# Shaping a nanobody against an oxidoreductase dimerisation domain

The surface this nanobody covers combines helix, strand and loop, with hydrophobic side chains lying among charged ones. It belongs to a pyridine nucleotide-disulphide oxidoreductase dimerisation domain-containing protein from Pseudomonadota.

Target sequence: MATVGLTEAEAIEQGFSVDTRELDLENVPRALVNFDTGGFIKLVAERDSGRLLGVQAVAGEAGELIQTAVMALRARMTVHDIANELFPYLTMVEGLKLCAQTFTKDVTQLSCCAG

Starting nanobody: QVQLQESGGGLVQAGGSLTLSCAVSGLADSIDITGWFRQAPGKEREFVAAIYWYTDKPYYTDSVKGRFTISRDNAKNTVFLQMNSLKPEDTAVYYCAATPFLLAASSLIASGFEYWGQGTQVTVSS

Computed backbone of the complex, before any changes:
Amino acid sequence: MATVGLTEAEAIEQGFSVDTRELDLENVPRALVNFDTGGFIKLVAERDSGRLLGVQAVAGEAGELIQTAVMALRARMTVHDIANELFPYLTMVEGLKLCAQTFTKDVTQLSCCAG
Amino acid sequence: QVQLQESGGGLVQAGGSLTLSCAVSGLADSIDITGWFRQAPGKEREFVAAIYWYTDKPYYTDSVKGRFTISRDNAKNTVFLQMNSLKPEDTAVYYCAATPFLLAASSLIASGFEYWGQGTQVTVSS
């Protein structure tokens, strides 16, 4: 498991108004291609602004994926910024974008193409 | 570039009070947490208190709870540490520190902070 920023519980304890989305890896095309869909990507955000507060991932290459999350946190990106950003197609890190899209879309509506 | 400047240190008798200030300048909009650490001679730098800029939520190490209060003046990007009921054990160099990351309370350790001031001496006499 790789994590950066705050868990949902930590963000609530620190006084944020929190919204979260968790995407099972069966919804991440790279994980399907790898036959490695055990796990999830979770985004923790401030409800009103959408500012990213934290990311938790249980996945293959979670360390690589989490480094992108570190940069998104430093850049003070919102989940809406992430959902609209260019991500490499058919990578595990694309799962960040896909999870971010579920803040406004049903999982059945996700774009498979990050960029 | 973020810069931190401490002030307010000095000599005080046990039971007395001091207020430390930390002026945060540069790219202050990129800071999520400001905190205070202290280092006594021969010891490692230890966490004292922190304040989260978005929520103004404070956090304290156990040995200072009820005696120290951290606060922030967001108009001036200044963080204060009000130190009451000072003990000789509080004698140390106090450092202001800041980070652009939201750290969990359990991660409020020196390695989690990116920017550091030069320190201000606090001496509490018996």

Numbering runs sequentially along each chain, not by an antibody scheme. The target offers helical Glu10, Glu13, Gln14 and Arg74, strand residues Glu46 and Leu53, and loop residues including Leu6, Gly15, Phe16, Arg51 and Arg76.

All structures and effects here come from computation, and none from experiment. Each mutant is compared with the parent, the best design up to that point.

## 1. A104L

The A104L mutant ranks far lower than the parent. Ala104 in the binder's CDR3 packs against the target's Glu10, but with leucine there the complex cannot be modelled with confidence. The longer, branched side chain probably lacks room beside the helix.

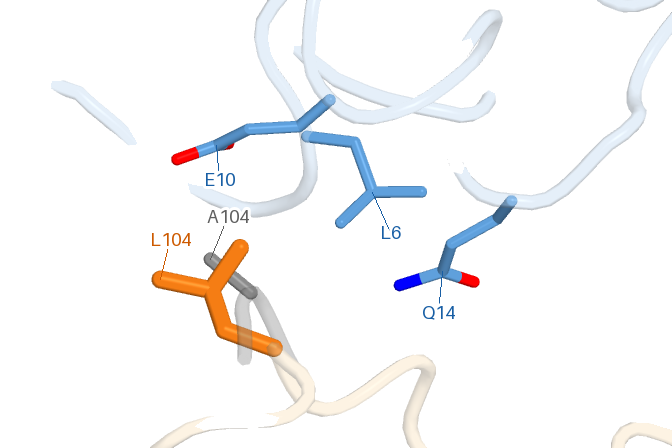
A104L is shown near target Leu6, Glu10 and Gln14, with the old side chain gray, the new one orange and target residues blue. Dashes in these pictures mark polar contacts in a single prediction; a bond that most other predictions lack is treated as absent in the text.

## 2. P100D+F101E

With P100D+F101E, predicted affinity falls steeply. In the parent's CDR3, Pro100 only grazes target Arg74 and Arg76, while Phe101 lies against Val70 and Arg74. Acids might seem suited to these arginines, yet no reliable binding arrangement emerges. Losing either the proline's rigidity or the aromatic packing could be responsible.

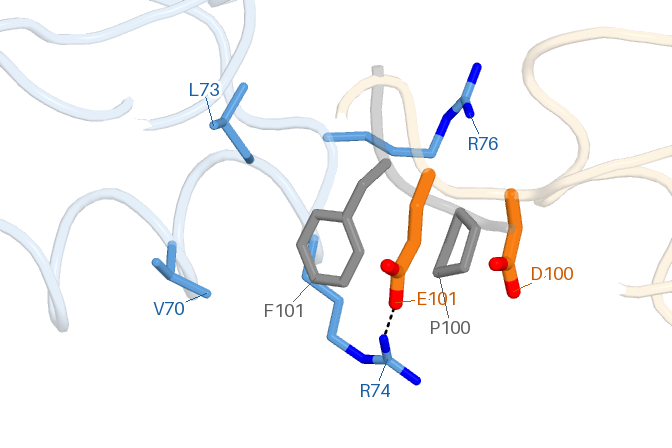
P100D and F101E are shown with target Val70, Leu73, Arg74 and Arg76.

## 3. F101I+A105P

F101I+A105P ranks about level with the parent. In CDR3, Ile101 keeps the contact with target Arg74 but gives up Val70, while Pro105 packs on Glu10 where alanine merely brushed Gln14. Elsewhere, binder Tyr52 and Thr55 lose their hydrogen bonds to Gln14, and Tyr54 leaves Glu46. Gains and losses may cancel, and the parent stays.

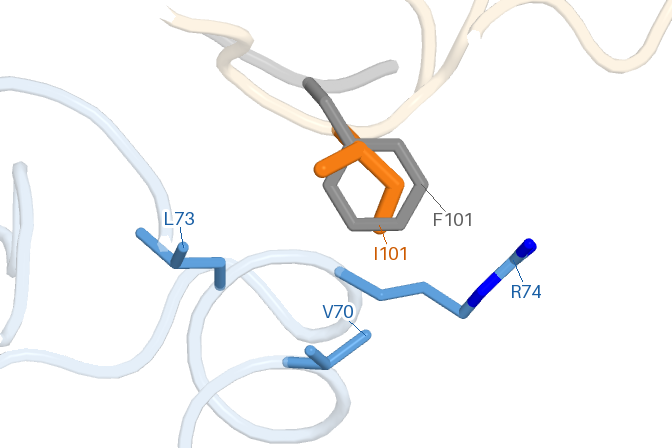
F101I is shown with target Val70, Leu73 and Arg74.

## 4. D32E+L102S

Predicted affinity drops sharply for D32E+L102S. The parent's Asp32 in CDR1 forms salt bridges with target Arg51 and Arg76, and Leu102 in CDR3 nestles against Leu6, Phe16 and Leu53. The mutant gives no dependable model of the complex. Small, polar serine is a poor chemical match for that hydrophobic patch, although the longer acid may share the blame.

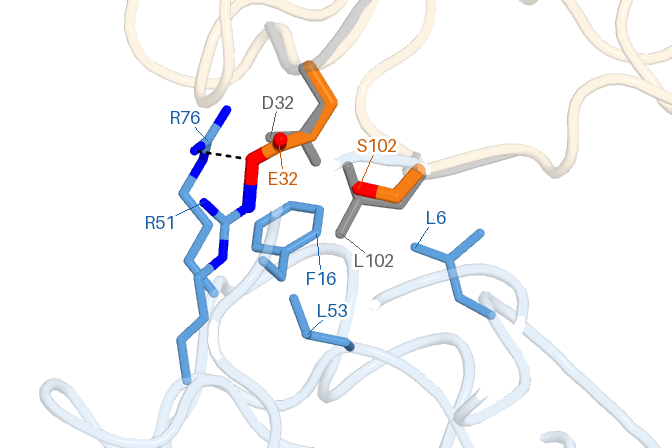
D32E and L102S are shown with target Leu6, Phe16, Arg51, Leu53 and Arg76.

## 5. S30D+Y115L

S30D+Y115L leaves the ranking essentially unchanged. Binder residue 30 in CDR1 hydrogen-bonds to target Arg76 through its backbone, which aspartate does as readily as serine. In CDR3, Tyr115 has only a glancing contact with Arg74, and leucine has no lasting one. Neither side chain appears to matter much, and neither mutation is kept.

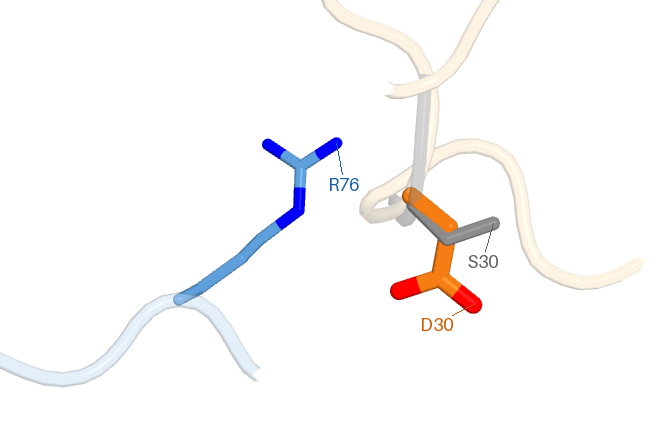
S30D is shown beside target Arg76.

## 6. D32Q

The D32Q mutant ranks lower. Neutral glutamine in CDR1 replaces the salt bridges to target Arg51 and Arg76 with a hydrogen bond to Arg51 alone, and binder Ser30 loses its backbone bond to Arg76. This single mutation suggests that a short, negatively charged side chain suits the arginine pair better than an amide does.

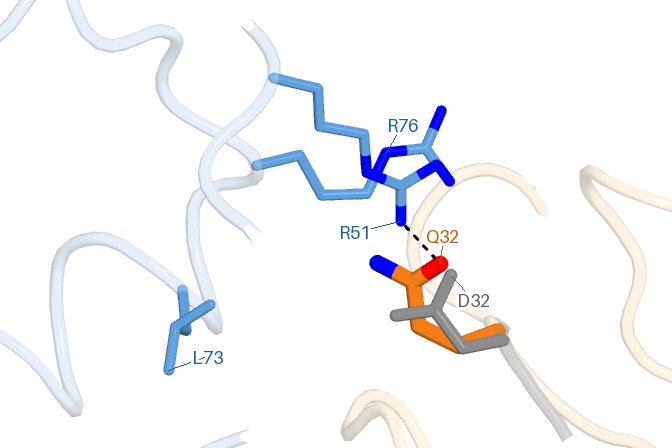
D32Q is shown with target Arg51, Leu73 and Arg76.

## 7. Y52I+Y59F

Predicted affinity rises with Y52I+Y59F, both in CDR2. Ile52 gives up tyrosine's hydrogen bond to target Gln14, but still packs on that residue and now meets Phe16. Phe59 settles against Glu13 and Gln14, where tyrosine made no stable contact. Broader nonpolar packing seems to outweigh the lost bond, though the credit cannot be divided. This mutant becomes the parent.

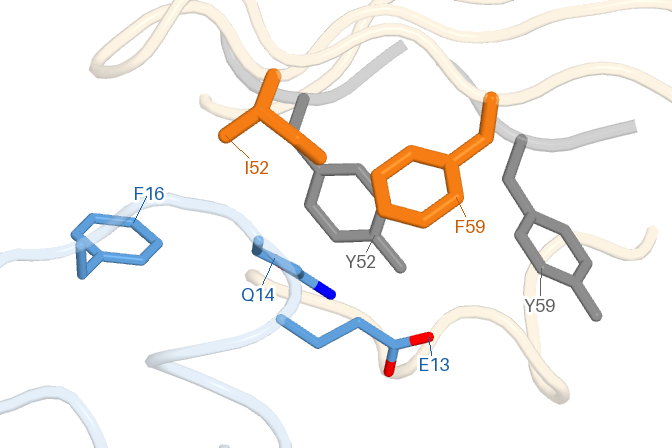
Y52I and Y59F are shown with target Glu13, Gln14 and Phe16.

## 8. A105V

A105V ranks higher and is carried forward. Ala105 in CDR3 just reaches target Gln14, and valine lightly touches both Glu13 and Gln14. Such faint contacts do not fully explain the gain. The branched side chain may fill a little space at the edge of the interface or steady the loop.

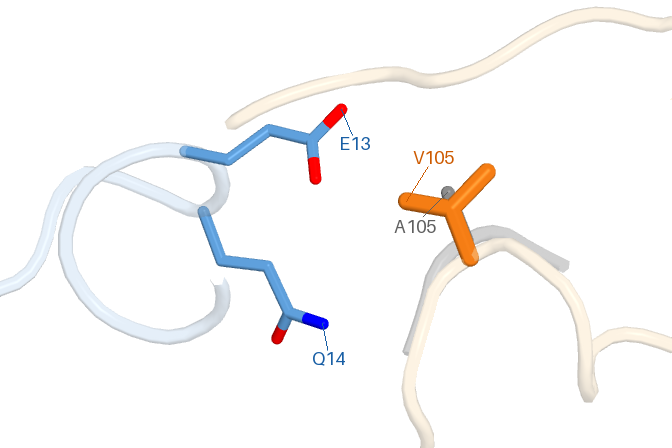
A105V is shown beside target Glu13 and Gln14.

## 9. Y54N+F59K

For Y54N+F59K, predicted affinity falls. In CDR2, Asn54 retains the contact with target Phe16 and the hydrogen bond to Glu46 that tyrosine makes in this parent, but no longer packs on Glu46. Lys59 trades packing on Glu13 and Gln14 for a salt bridge to Glu13. Binder Phe101 gains Val70 and Leu73, while Ala104 loses Glu10. The new ion pair, which must compete with water, apparently fails to repay the lost packing.

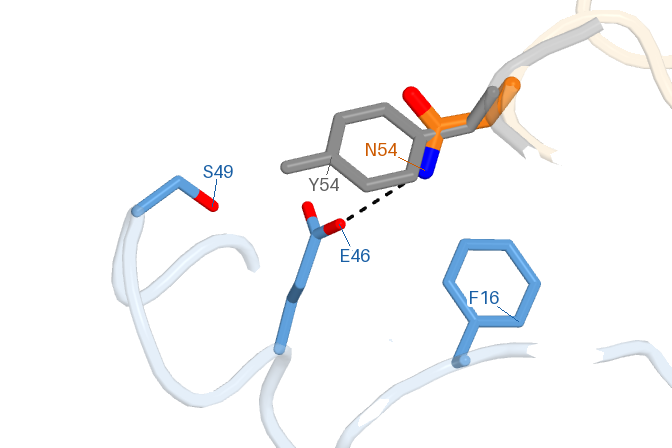
Y54N is shown with target Phe16, Glu46 and Ser49.

## 10. D32E+F101P

D32E+F101P ranks far below the parent. Glu32 in CDR1 preserves the salt bridges to target Arg51 and Arg76, whereas Pro101 in CDR3 scarcely reaches Arg74, on which phenylalanine packs. The contacts point toward the proline, which also constrains the backbone. However, mutant 4 carries D32E too, so a cost from the longer acid remains possible.

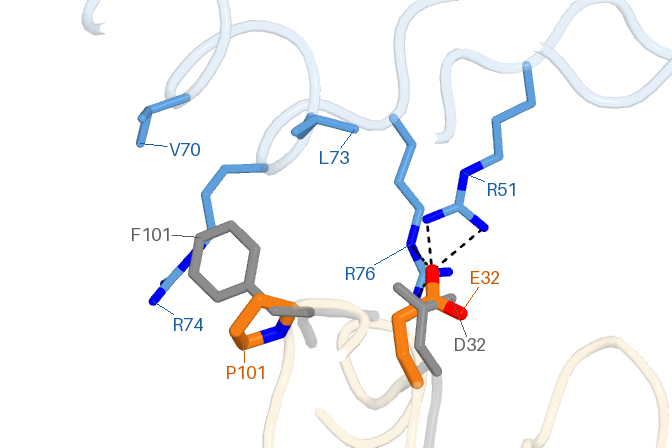
D32E and F101P are shown with target Arg51, Val70, Leu73, Arg74 and Arg76.

## 11. D29E+T55Q

D29E+T55Q brings a large fall in predicted affinity. Binder residue 29 in CDR1 only skims target Arg76 with either acid. In CDR2, Gln55 keeps threonine's hydrogen bond to the Gln14 backbone and its contact with Gly15, but stops packing on Gln14 and Phe16. Binder Ile52 also loses Phe16, and Phe59 loses Glu13. The longer glutamine plausibly unsettles the fit of the whole loop.

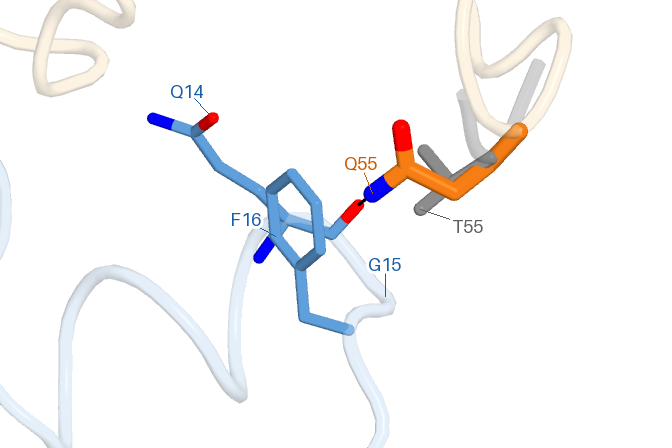
T55Q is shown with target Gln14, Gly15 and Phe16.

## 12. A104P

Predicted affinity holds roughly steady with A104P, which is not kept. Proline maintains this CDR3 position's packing on target Glu10 and adds Leu6, without evident benefit. Set beside the leucine of mutant 1, it suggests that the site accepts compact side chains but not a projecting one.

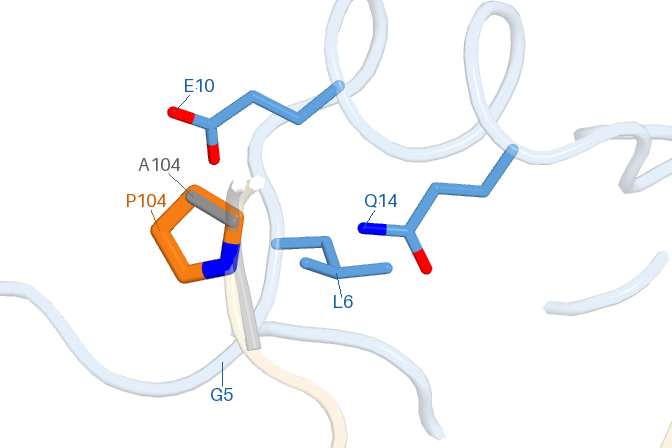
A104P is shown with target Gly5, Leu6, Glu10 and Gln14.

## 13. I52F+V105P

The I52F+V105P mutant ranks much lower. Phe52 in CDR2 packs on target Gln14 but misses Phe16, and Pro105 in CDR3 retains only a faint touch on Gln14. Binder Phe59 loses Glu13, while Lys57 gains a hydrogen bond to that residue's backbone. The mutant removes branched side chains introduced in earlier gains, and either loss could contribute.

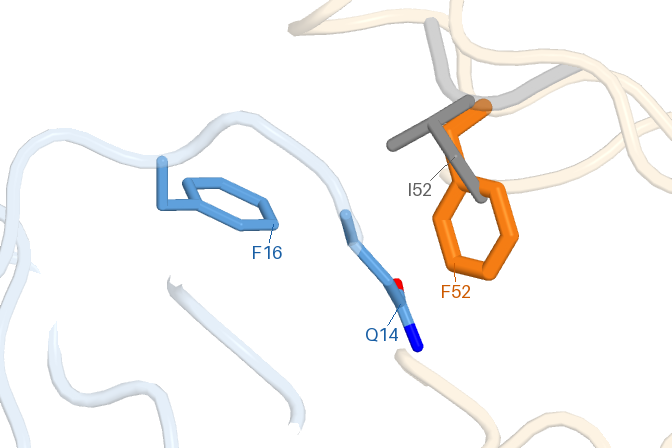
I52F is shown with target Gln14 and Phe16.

## 14. T34V+Y54E

T34V+Y54E ranks higher and becomes the parent. Binder residue 34 in CDR1 has no persistent target contact as threonine or valine. In CDR2, Glu54 still packs on target Phe16 and gains a salt bridge to Arg51, although tyrosine's packing and hydrogen bond with Glu46 give way to a close approach of like charges. Attraction to Arg51 may outweigh that repulsion, but an indirect effect of Val34 cannot be excluded.

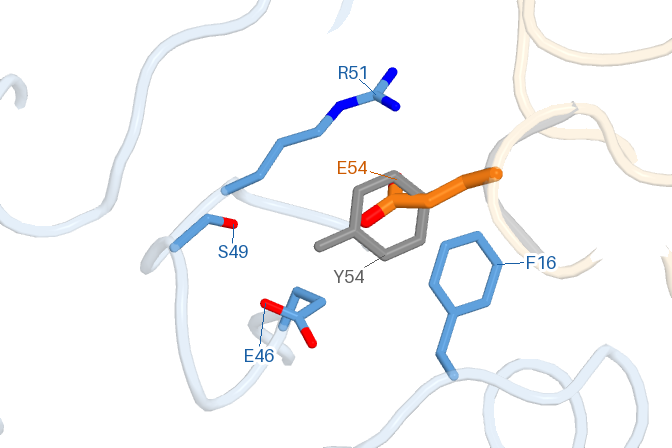
Y54E is shown with target Phe16, Glu46, Ser49 and Arg51.

## 15. I52F+F59Y

With I52F+F59Y, predicted affinity falls. Phe52 again keeps target Gln14 and loses Phe16, and Tyr59 does not sustain the packing on Glu13 and Gln14. Binder Lys57 regains its hydrogen bond to the Glu13 backbone, apparently too little to compensate. This near reversal of mutant 7 supports keeping isoleucine and phenylalanine together in CDR2.

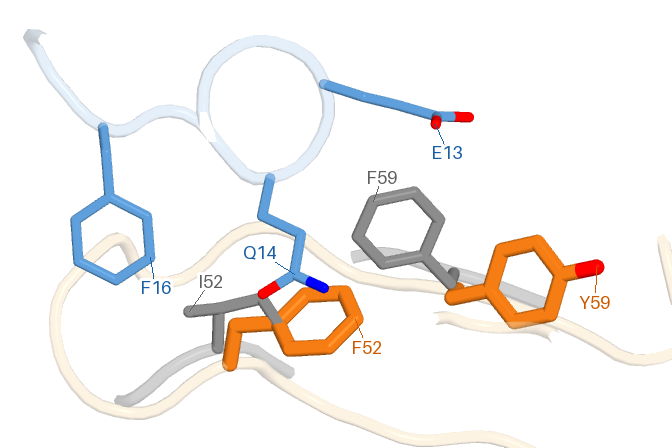
I52F and F59Y are shown with target Glu13, Gln14 and Phe16.

## The resulting design

The best design overall is mutant 14, carrying T34V+Y52I+Y54E+Y59F+A105V. It ranks far higher than the starting nanobody, and its interface is predicted with moderate confidence.

Final nanobody: QVQLQESGGGLVQAGGSLTLSCAVSGLADSIDIVGWFRQAPGKEREFVAAIIWETDKPFYTDSVKGRFTISRDNAKNTVFLQMNSLKPEDTAVYYCAATPFLLAVSSLIASGFEYWGQGTQVTVSS

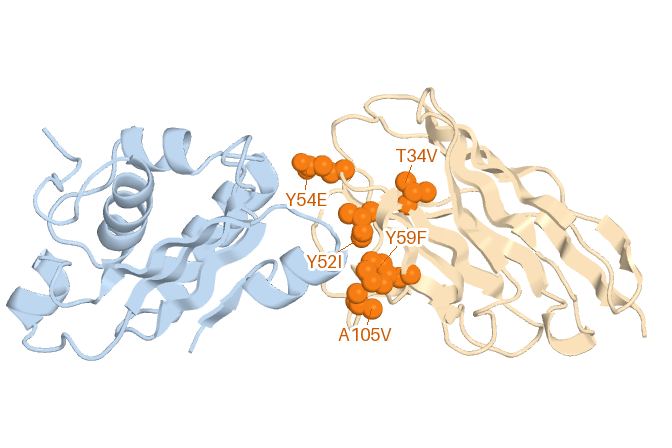
The final complex is shown with the target pale blue, the binder pale orange and the side chains that differ from the start as orange spheres.

## What this target wants

The predictions favor close packing around target Gln14 and Phe16, supplied by the binder's branched Ile52, compact Thr55 and aromatic Phe59, with valine preferred to alanine at 105. Binder Leu102 covers the hydrophobic patch of Leu6, Phe16 and Leu53, while the backbone of Leu103 hydrogen-bonds to Gln14. Position 101 suits a sizeable nonpolar side chain against target Arg74, and position 104 a compact one against Glu10.

Acids are favored where they pair with the target's arginines: Asp32 with Arg51 and Arg76, Glu54 with Arg51, and Glu114 with Arg74, although the last is never varied.

The clearest mutations to avoid are leucine at binder position 104 and glutamine at 32. On evidence from paired mutations, the predictions also disfavor acids at 100 and 101, proline at 101, serine at 102, phenylalanine at 52 and glutamine at 55. In these models, added charge or hydrogen bonding tends not to make up for lost packing.